A lone tryptophan, set on a strand beside an arginine, marked one end of a largely helical site rich in basic residues. The target was an ArsR/SmtB family transcription factor from Terribacillus saccharophilus, and the binder was an antibody Fv.

Target: MHLTNKLHVEKTTKCLRLLSDPTRLMILKLVQKQAYCVCQFVDMFDTSQPAISQHLRKLKNAGMLHEEKRGQWRFFSINDEFEGKDLVISILDQLDENDPVFQTIKKKECPVDCN

Starting Fv: VH: QVQLVQSGAEVKKPGSSVKVSCKASGGSISDDPIGWVRQAPGQGLEWVGSVEPLWDNPNYARKFQGRVTITADKSSNIAYMELTSLRFEDTAVYYCARESEDPPPDRDSLDSYAFDVWGQGTTVTVSS VL: QSALTQPPSASGSPGQSVTISCTGTYNDKDRTSYVSWYQQHAGKVPKLMIFEDSKRPSGVPDRFSGSKSGNTASLTVSGLQAEDEADYYCSSDNGDSDDIVFGGGTKLTVL

Modelled complex:
């Protein structure tokens, strides 16, 4: 695998710091496949809604997430145009989906009937 | 450790523009978002907008959309806020402030979207 | 109008405790965000006193405490001292967006 979008060391370091938090790492892994709303993340993670919202803001400020309003809900997905996407995807691809941490999170996923 | 030093007071006419600078010392502005907060005489604090300097990703309060531009020059370690089409009600002290988003590890840093370091403020007076 | 409502004033005598409220009002899909508190003495720059609802930065005395229940955050100043006389502002994200909102401020008077 070859990274096609190279970053300066400062941007690389920032990406690594953002991904070093388990919650942000798992949020990014989840949003690779589908969009999620804040309420779904709150259900899946053993942390508070303000903590989830702060994690989402950090990722969005770095350009890693795309936000879409669907009715009164805010949905988050990975930003396909993010400058450091190849690096982030490379890291996410190393994660074992059978990890008990990830499996616990996925078990708590609830469908949200968002319009 | 990090200090934010702002440019001097400005007197402007209605309809003109102002550009306020905010120079960081004792650290890089690339580490954290820089926010701008204003305070009209006798009034409360009002957020104008912020920029994440590393990714050049600004976020503006809805009230200022279309009139404000917030930028950062990483090489000079200076953030800027430019406000156009000035009105009398834009008369205020304008503060720059650091949000301690995801700082390098050390015991005195915050990891929060709170303004922990403030510039001294820049008075902008709009009068004819 | 501000989405964060504070009383315009509060007062107490030295040694007493004073609590300042900060109530958020959002439309449907209200989501609670972390609240920060700032102290501003007359003619001075704001100073961060509380972040993440209840945490104190280094150098802020423990007589300043924060809490939050539902949509209402509270700043409590115990053992009130003359130097606590200042304006106090709460702040949080807007529930609809990443916009930062400040309350209208509370002037704390020490009698």
């Amino acid at each position: 695998m070859h990274l096609t979008n190279k970053l300066h060391v400062e941007k690389t370091t920032k990406c690594l710091r953002l991904l070093s938090d388990p919650t942000r790492l798992m949020i990014l892994k989840l949003v690779q496949k589908q969009a999620y709303c804040v309420c779904q993340f709150v259900d899946m993670f053993d942390t508070s809604q303000p903590a989830i919202s702060q994690h989402l803001r950090k990722l969005k400020n770095a350009g890693m997430l795309h936000e879409e309003k669907r009715g009164q809900w805010r949905f988050f997905s990975i930003n396909d145009e993010f400058e450091g996407k190849d690096l982030v995807i490379s890291i996410l691809d190393q994660l074992d989906e059978n990890d008990p941490v990830f499996q616990t999170i996925k078990k708590k996923e609830c469908p949200v009937d968002c319009n | 450790q990090v200090q934010l030093v702002q440019s001097g007071a400005e007197v402007k006419k209605p309809g003109s523009s102002v550009k306020v600078s905010c120079k960081a010392s004792g650290g890089s502005i690339s580490d954290d978002p820089i926010g701008w907060v204003r305070q009209a005489p006798g009034q409360g604090l009002e957020w104008v907008g912020s920029v994440e300097p590393l990714w050049d990703n600004p976020n503006y309060a809805r009230k200022f959309q279309g009139r404000v531009t917030i930028t950062a020059d990483k090489s000079s370690n200076i953030a800027y806020m430019e406000l156009t089409s000035l009105r009398f009600e834009d008369t205020a002290v304008y503060y720059c402030a650091r949000e301690s988003e995801d700082p390098p590890p050390d015991r005195d840093s915050l990891d929060s979207y709170a303004f922990d370091v403030w510039g001294q403020g820049t008075t902008v007076t709009v009068s004819s | 109008q501000s989405a964060l409502t504070q009383p315009p004033s509060a007062s107490g005598s030295p040694g007493q405790s004073v609590t300042i409220s900060c109530t958020g009002t959002y439309n449907d899909k209200d989501r609670t965000s972390y609240v920060s508190w700032y102290q501003q003495h007359a003619g001075k720059v704001p100073k961060l006193m509380i972040f993440e609802d209840s945490k104190r930065p280094s150098g802020v005395p423990d007589r300043f405490s924060g809490s939050k229940s539902g949509n209402t955050a509270s700043l409590t100043v115990s053992g009130l001292q003359a130097e606590d006389e200042a304006d106090y502002y709460c702040s949080s994200d807007n529930g609809d967006s990443d916009d930062i909102v400040f309350g209208g401020g509370t002037k704390l008077t020490v009698l």

All structures were predicted, and every effect on binding was judged from a model's assessment of the interface, not measured. Numbering was sequential along each chain, and residues without a heavy-chain or light-chain label belong to the target. Each mutant was built from and compared with the baseline, the best design up to that point.

Initially, heavy-chain L54 and W55 in CDR-H2 lay against the helix bearing K11, and heavy-chain Y113 in CDR-H3 rested on Q54, R57 and K58. Light-chain K29 met the target's tryptophan, W73.

## Mutant 1

Heavy-chain W55L and S112E with light-chain D28K and D96G were strongly disfavored by the calculation. No reliable pose emerged. The mutations removed a ring that had contacted K11, C15, A62, F82 and E83, and a salt bridge to K69; either loss could have mattered.

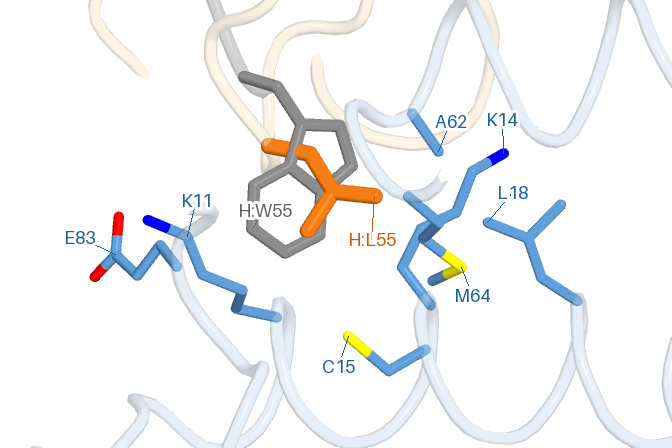
Heavy-chain W55L (old side chain gray, new orange) is shown with target K11, C15, A62 and E83 (blue). These views use one predicted model apiece and draw its polar contacts as dashes; only those that persist from model to model count as bonds in the text.

## Mutant 2

With heavy-chain S28T, S30Q and P104A and light-chain Y34K, the modelled interaction became far weaker, and the pose uncertain. Light-chain Y34 in CDR-L1 had covered P50, A51 and Q54, an uncharged patch probably ill suited to lysine.

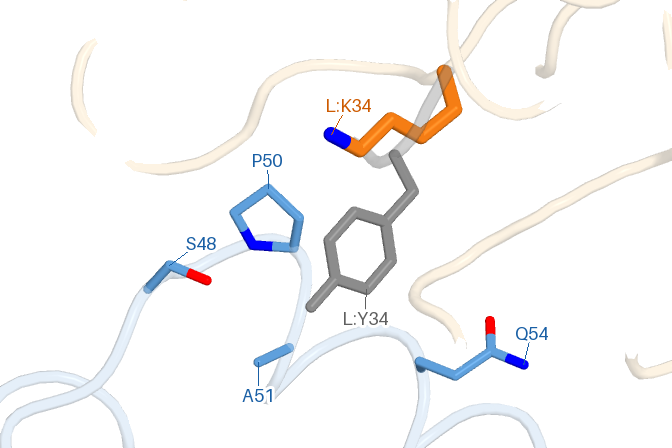
Light-chain Y34K is shown with target S48, P50, A51 and Q54.

## Mutant 3

Heavy-chain W55F with light-chain K29I and R31Q left the predicted interaction essentially unchanged. The smaller ring still reached K11, A62 and F82. Packing against W73 disappeared, perhaps offset by a new salt bridge from heavy-chain K74 to E10. The mutations were not kept.

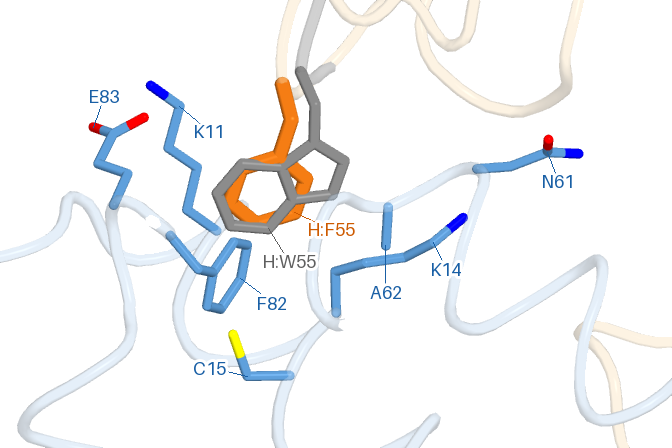
Heavy-chain W55F is shown with target K11, K14, A62 and F82.

## Mutant 4

Heavy-chain W55D, D102Q and S112Q greatly weakened the modelled interaction. The Fv could not be placed reliably. A short carboxylate was probably a poor substitute for the ring against A62 and F82, and heavy-chain D102Q removed the charge paired with R17.

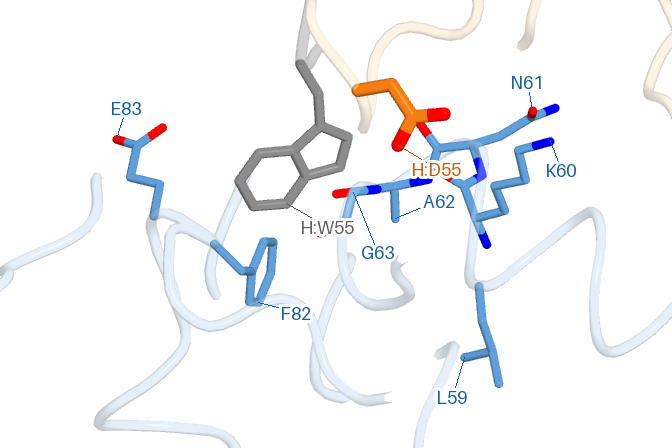
Heavy-chain W55D is overlaid on the baseline pose near target A62, F82 and E83.

## Mutant 5

Heavy-chain L54N and P104W were disfavored by the calculation, and the pose was unresolved. The leucine had lain along E10, K11 and K14, possibly exploiting their aliphatic stems. The proline had made no stable contact, but replacing it might have reshaped CDR-H3.

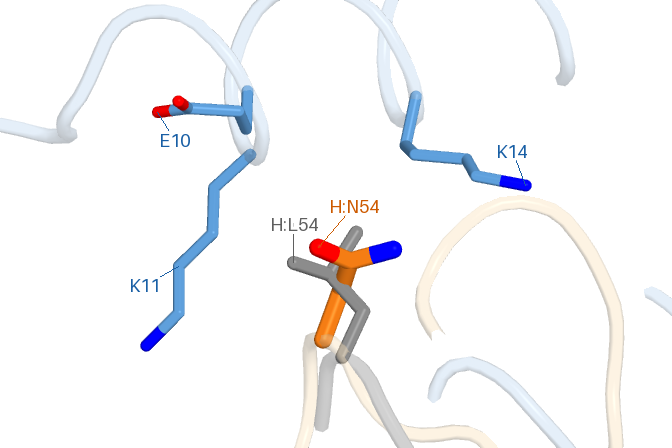
Heavy-chain L54N is shown with target E10, K11 and K14.

## Mutant 6

Heavy-chain D31N and Y113K with light-chain D28I gave a much weaker modelled interaction, without a dependable pose. The tyrosine had combined packing with hydrogen bonds to N61 and the K58 backbone. Lysine lacked the ring and may have been repelled by R57 and K58.

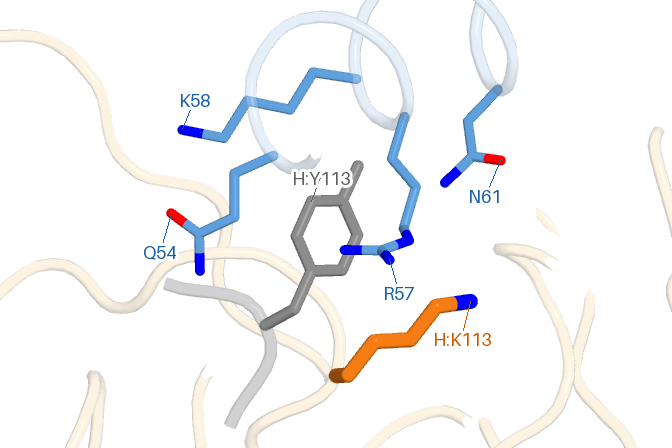
Heavy-chain Y113K is shown with target Q54, R57, K58 and N61.

## Mutant 7

Heavy-chain P33L, W55F, E101D and D111L strengthened the modelled interaction and entered the baseline. Heavy-chain L33 in CDR-H1 gained packing against N61, while the phenylalanine lay against K11, K14, F82 and E83. In CDR-H3, heavy-chain D101 formed a salt bridge with K14, and heavy-chain D111L gave up one with K58. No single mutation could be credited.

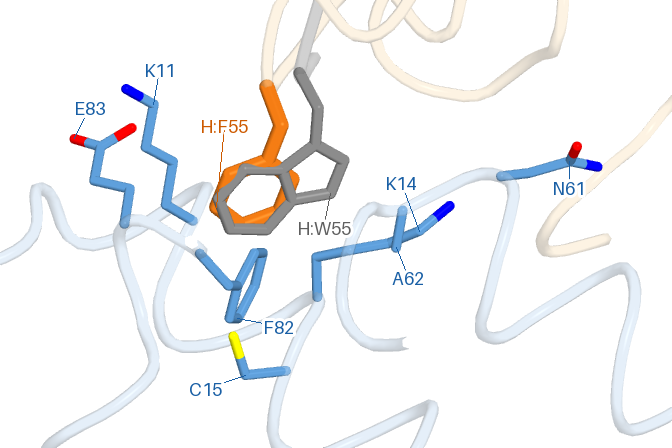
Heavy-chain W55F is shown with target K11, K14, F82 and E83.

## Mutant 8

Heavy-chain S109E and light-chain T32M were favored by the calculation and carried forward. Their own contacts did not explain this: the glutamate had no stable partner, and the methionine only grazed Q49 and P50. The effect may have been indirect, as heavy-chain N59 gained a hydrogen bond to N61 and light-chain I100 settled against R57.

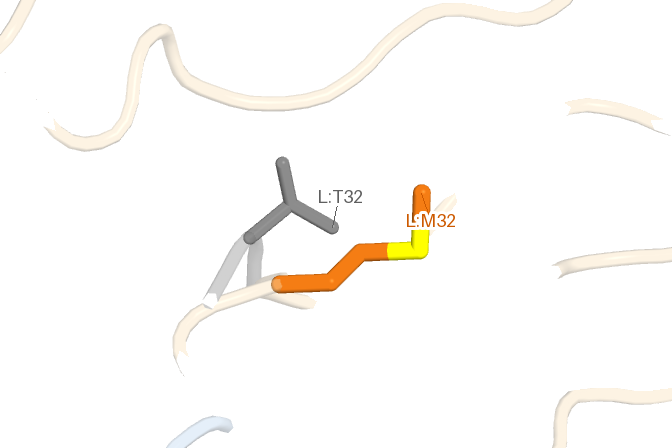
Light-chain T32M is shown, with no target residue near enough to draw.

## Mutant 9

The heavy-chain reversions F55W and L111D made the modelled interaction far weaker. The C15 contact and K58 salt bridge returned, but heavy-chain N57 lost its packing with A62, as did light-chain I100 with R57. The restored contacts may have come at the expense of fit elsewhere.

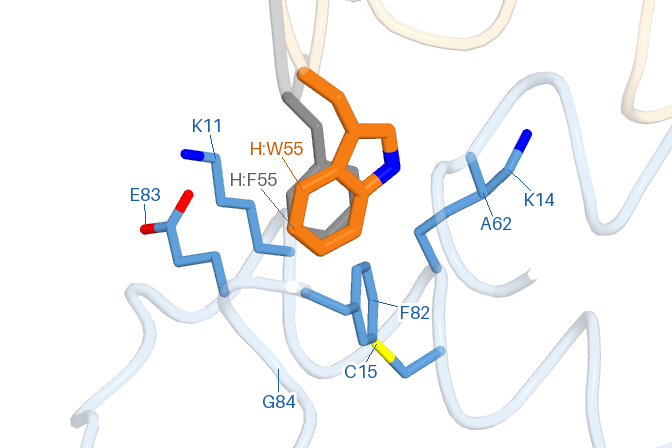
Heavy-chain F55W is shown with target K11, C15, A62 and F82.

## Mutant 10

Heavy-chain S30R and F55L with light-chain S97R were heavily disfavored by the calculation. Although heavy-chain R30 paired with E10, the leucine lost the ring's contacts with K11, F82 and E83. The backbone hydrogen bond from light-chain S97 to R74 also disappeared, and two added arginines may have suited this basic site poorly.

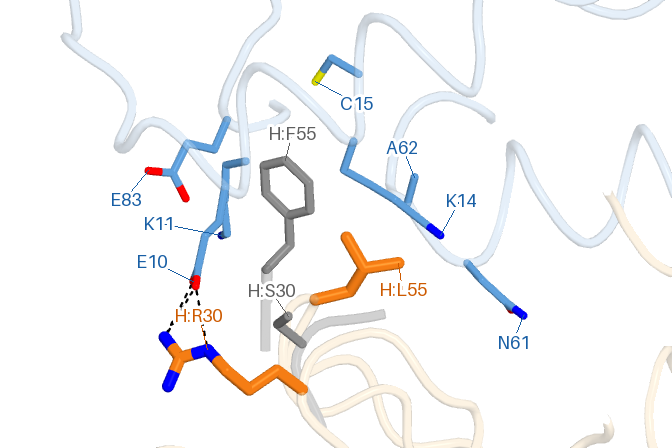
Heavy-chain F55L and S30R are shown with target E10, K11, K14 and A62.

## Mutant 11

Heavy-chain N59D and D102N with light-chain D28W made no appreciable difference to the prediction, and the baseline stood. The new CDR-L1 tryptophan lay against C39 and W73, but heavy-chain N59D cost a hydrogen bond to N61. Gains and losses plausibly cancelled.

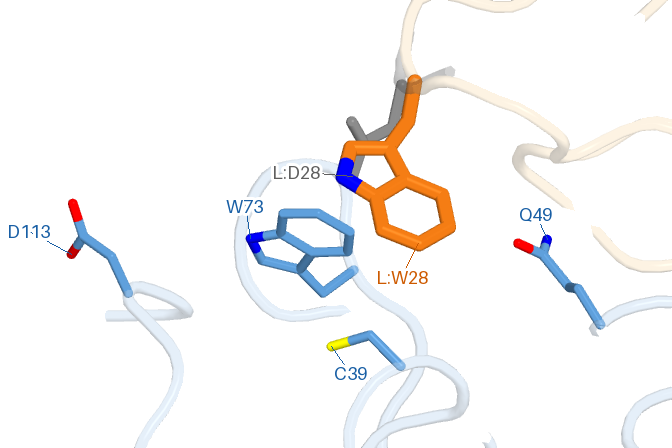
Light-chain D28W is shown with target C39, Q49 and W73.

## Mutant 12

With heavy-chain L110S and light-chain R31Q and G95P, the modelled interaction grew stronger, and all three joined the baseline. The backbones of heavy-chain S110 and light-chain P95 hydrogen-bonded to K58 and R74, respectively, and light-chain Q31 rested on P50. Light-chain D93 also gained a hydrogen bond to Q54 and a salt bridge with R57. This suggested better-seated loops, with proline perhaps stiffening CDR-L3.

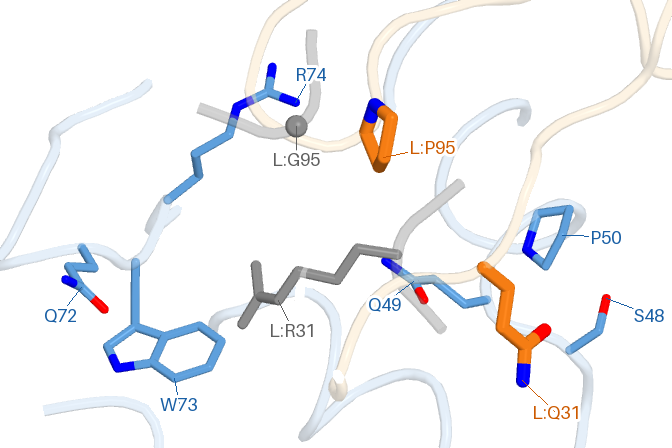
Light-chain R31Q and G95P are shown with target Q49, P50, W73 and R74.

## Mutant 13

Heavy-chain L54D, D101E, S110Q and L111Q weakened the modelled interaction. The new aspartate paired with K14 but gave up packing against E10 and K11. CDR-H3 lost its salt bridge and backbone hydrogen bond to K58, along with leucine packing at A51 and H55. New charge pairing apparently could not compensate.

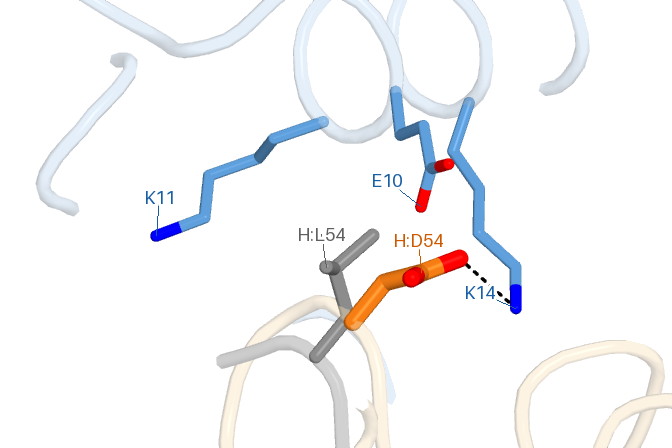
Heavy-chain L54D is shown with target E10, K11 and K14.

## Mutant 14

Heavy-chain F55L with light-chain D96Y was strongly disfavored by the calculation. Leucine kept K11 and A62 but lost K14, F82 and E83, whereas light-chain position 96 made only glancing contacts before and after. The missing ring was the likelier cause, although CDR-L1 also lost contacts with W73 and Q49.

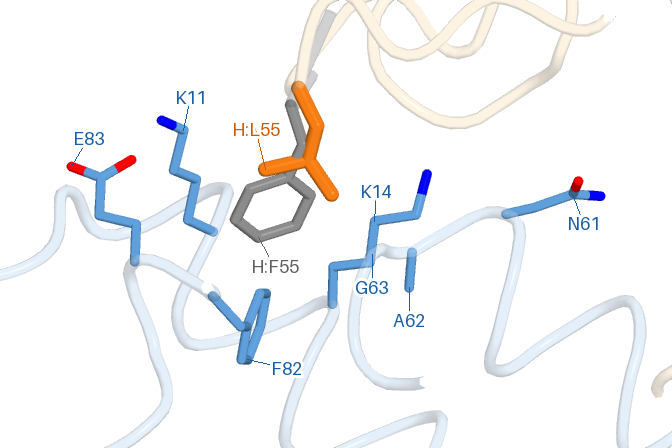
Heavy-chain F55L is shown with target K11, K14, A62, F82 and E83.

## Mutant 15

Combining heavy-chain F55L and S112I with light-chain D96Q and I100F produced a far weaker modelled interaction. Leucine again failed to reach F82 and E83. Heavy-chain I112 gained packing against Q54, but neighbouring heavy-chain Y113 no longer rested on K58.

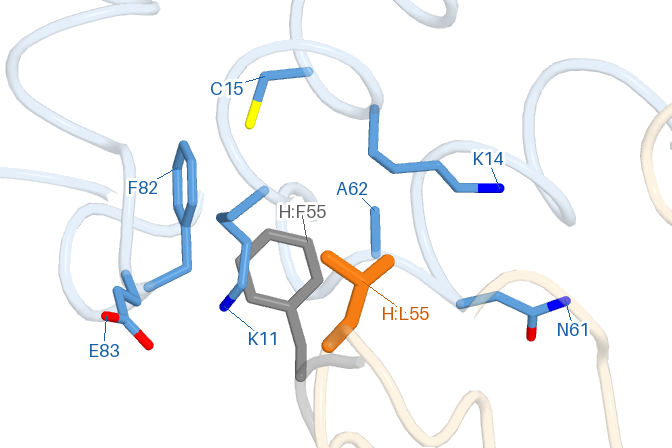
Heavy-chain F55L is shown with target K11, K14, C15, A62 and F82.

## Mutant 16

Heavy-chain N57T and L111E with light-chain Q31E were neither favored nor disfavored by the calculation, and were not retained. The threonine kept a hydrogen bond to the backbone of N61, though not K60. Lost leucine packing at A51 and H55 may have been balanced by added contacts with Q49, Q54, R57 and K58.

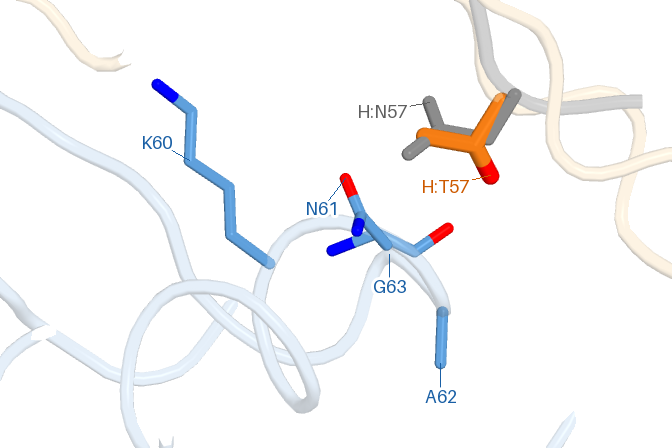
Heavy-chain N57T is shown with target K60, N61, A62 and G63.

## Mutant 17

After heavy-chain L54Y and light-chain D96E, the modelled interaction was weaker. The glutamate's backbone hydrogen-bonded to R74, but the tyrosine missed K11, and framework residue heavy-chain K74 lost its salt bridge with E10. The larger side chain may have fitted this helix less well.

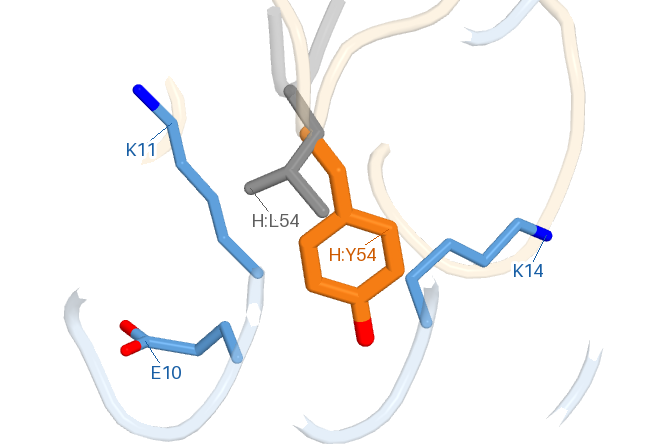
Heavy-chain L54Y is shown with target E10, K11 and K14.

## Final design

Mutant 12 was the best overall, with a far stronger modelled interaction than the starting Fv. It carried heavy-chain P33L, W55F, E101D, S109E, L110S and D111L, and light-chain R31Q, T32M and G95P.

Final Fv: VH: QVQLVQSGAEVKKPGSSVKVSCKASGGSISDDLIGWVRQAPGQGLEWVGSVEPLFDNPNYARKFQGRVTITADKSSNIAYMELTSLRFEDTAVYYCARESDDPPPDRDESLSYAFDVWGQGTTVTVSS VL: QSALTQPPSASGSPGQSVTISCTGTYNDKDQMSYVSWYQQHAGKVPKLMIFEDSKRPSGVPDRFSGSKSGNTASLTVSGLQAEDEADYYCSSDNPDSDDIVFGGGTKLTVL

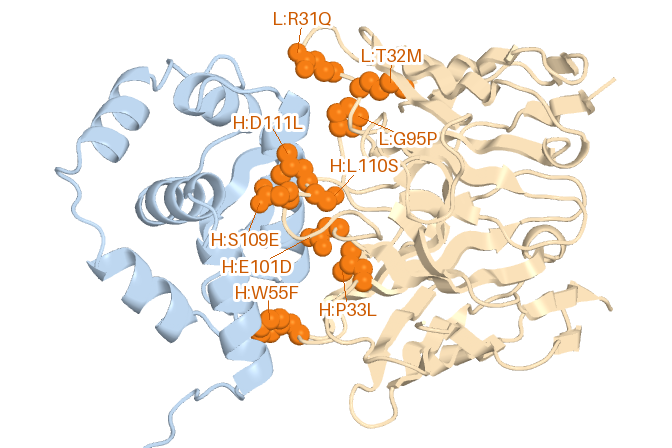
The whole complex is shown with the target pale blue, the Fv pale orange and side chains differing from the start as orange spheres.

## Preferences of the site

Because mutations always came in groups, preferences at single positions remained inferences. The predictions favored an aromatic residue at heavy-chain 55, phenylalanine in the best design, spanning K11, K14, A62, F82 and E83, with leucine beside it at heavy-chain 54. They also favored keeping tyrosines at heavy-chain 113, against R57 and K58, and at light-chain 34, against P50, A51 and Q54.

Around these anchors, the favored design met basic residues with carboxylates: heavy-chain E99 and light-chain D93 at R57, heavy-chain D101 at K58, and light-chain D98 at K60 and R74. Heavy-chain L33 and L111 added packing, and heavy-chain S110 and light-chain P95 added backbone hydrogen bonds.

The predictions argued against leucine or aspartate at heavy-chain 55, against asparagine, aspartate or tyrosine at heavy-chain 54, and against lysine in place of either anchoring tyrosine. An extra salt bridge did not rescue mutants that gave up the leucine or the aromatic ring in CDR-H2.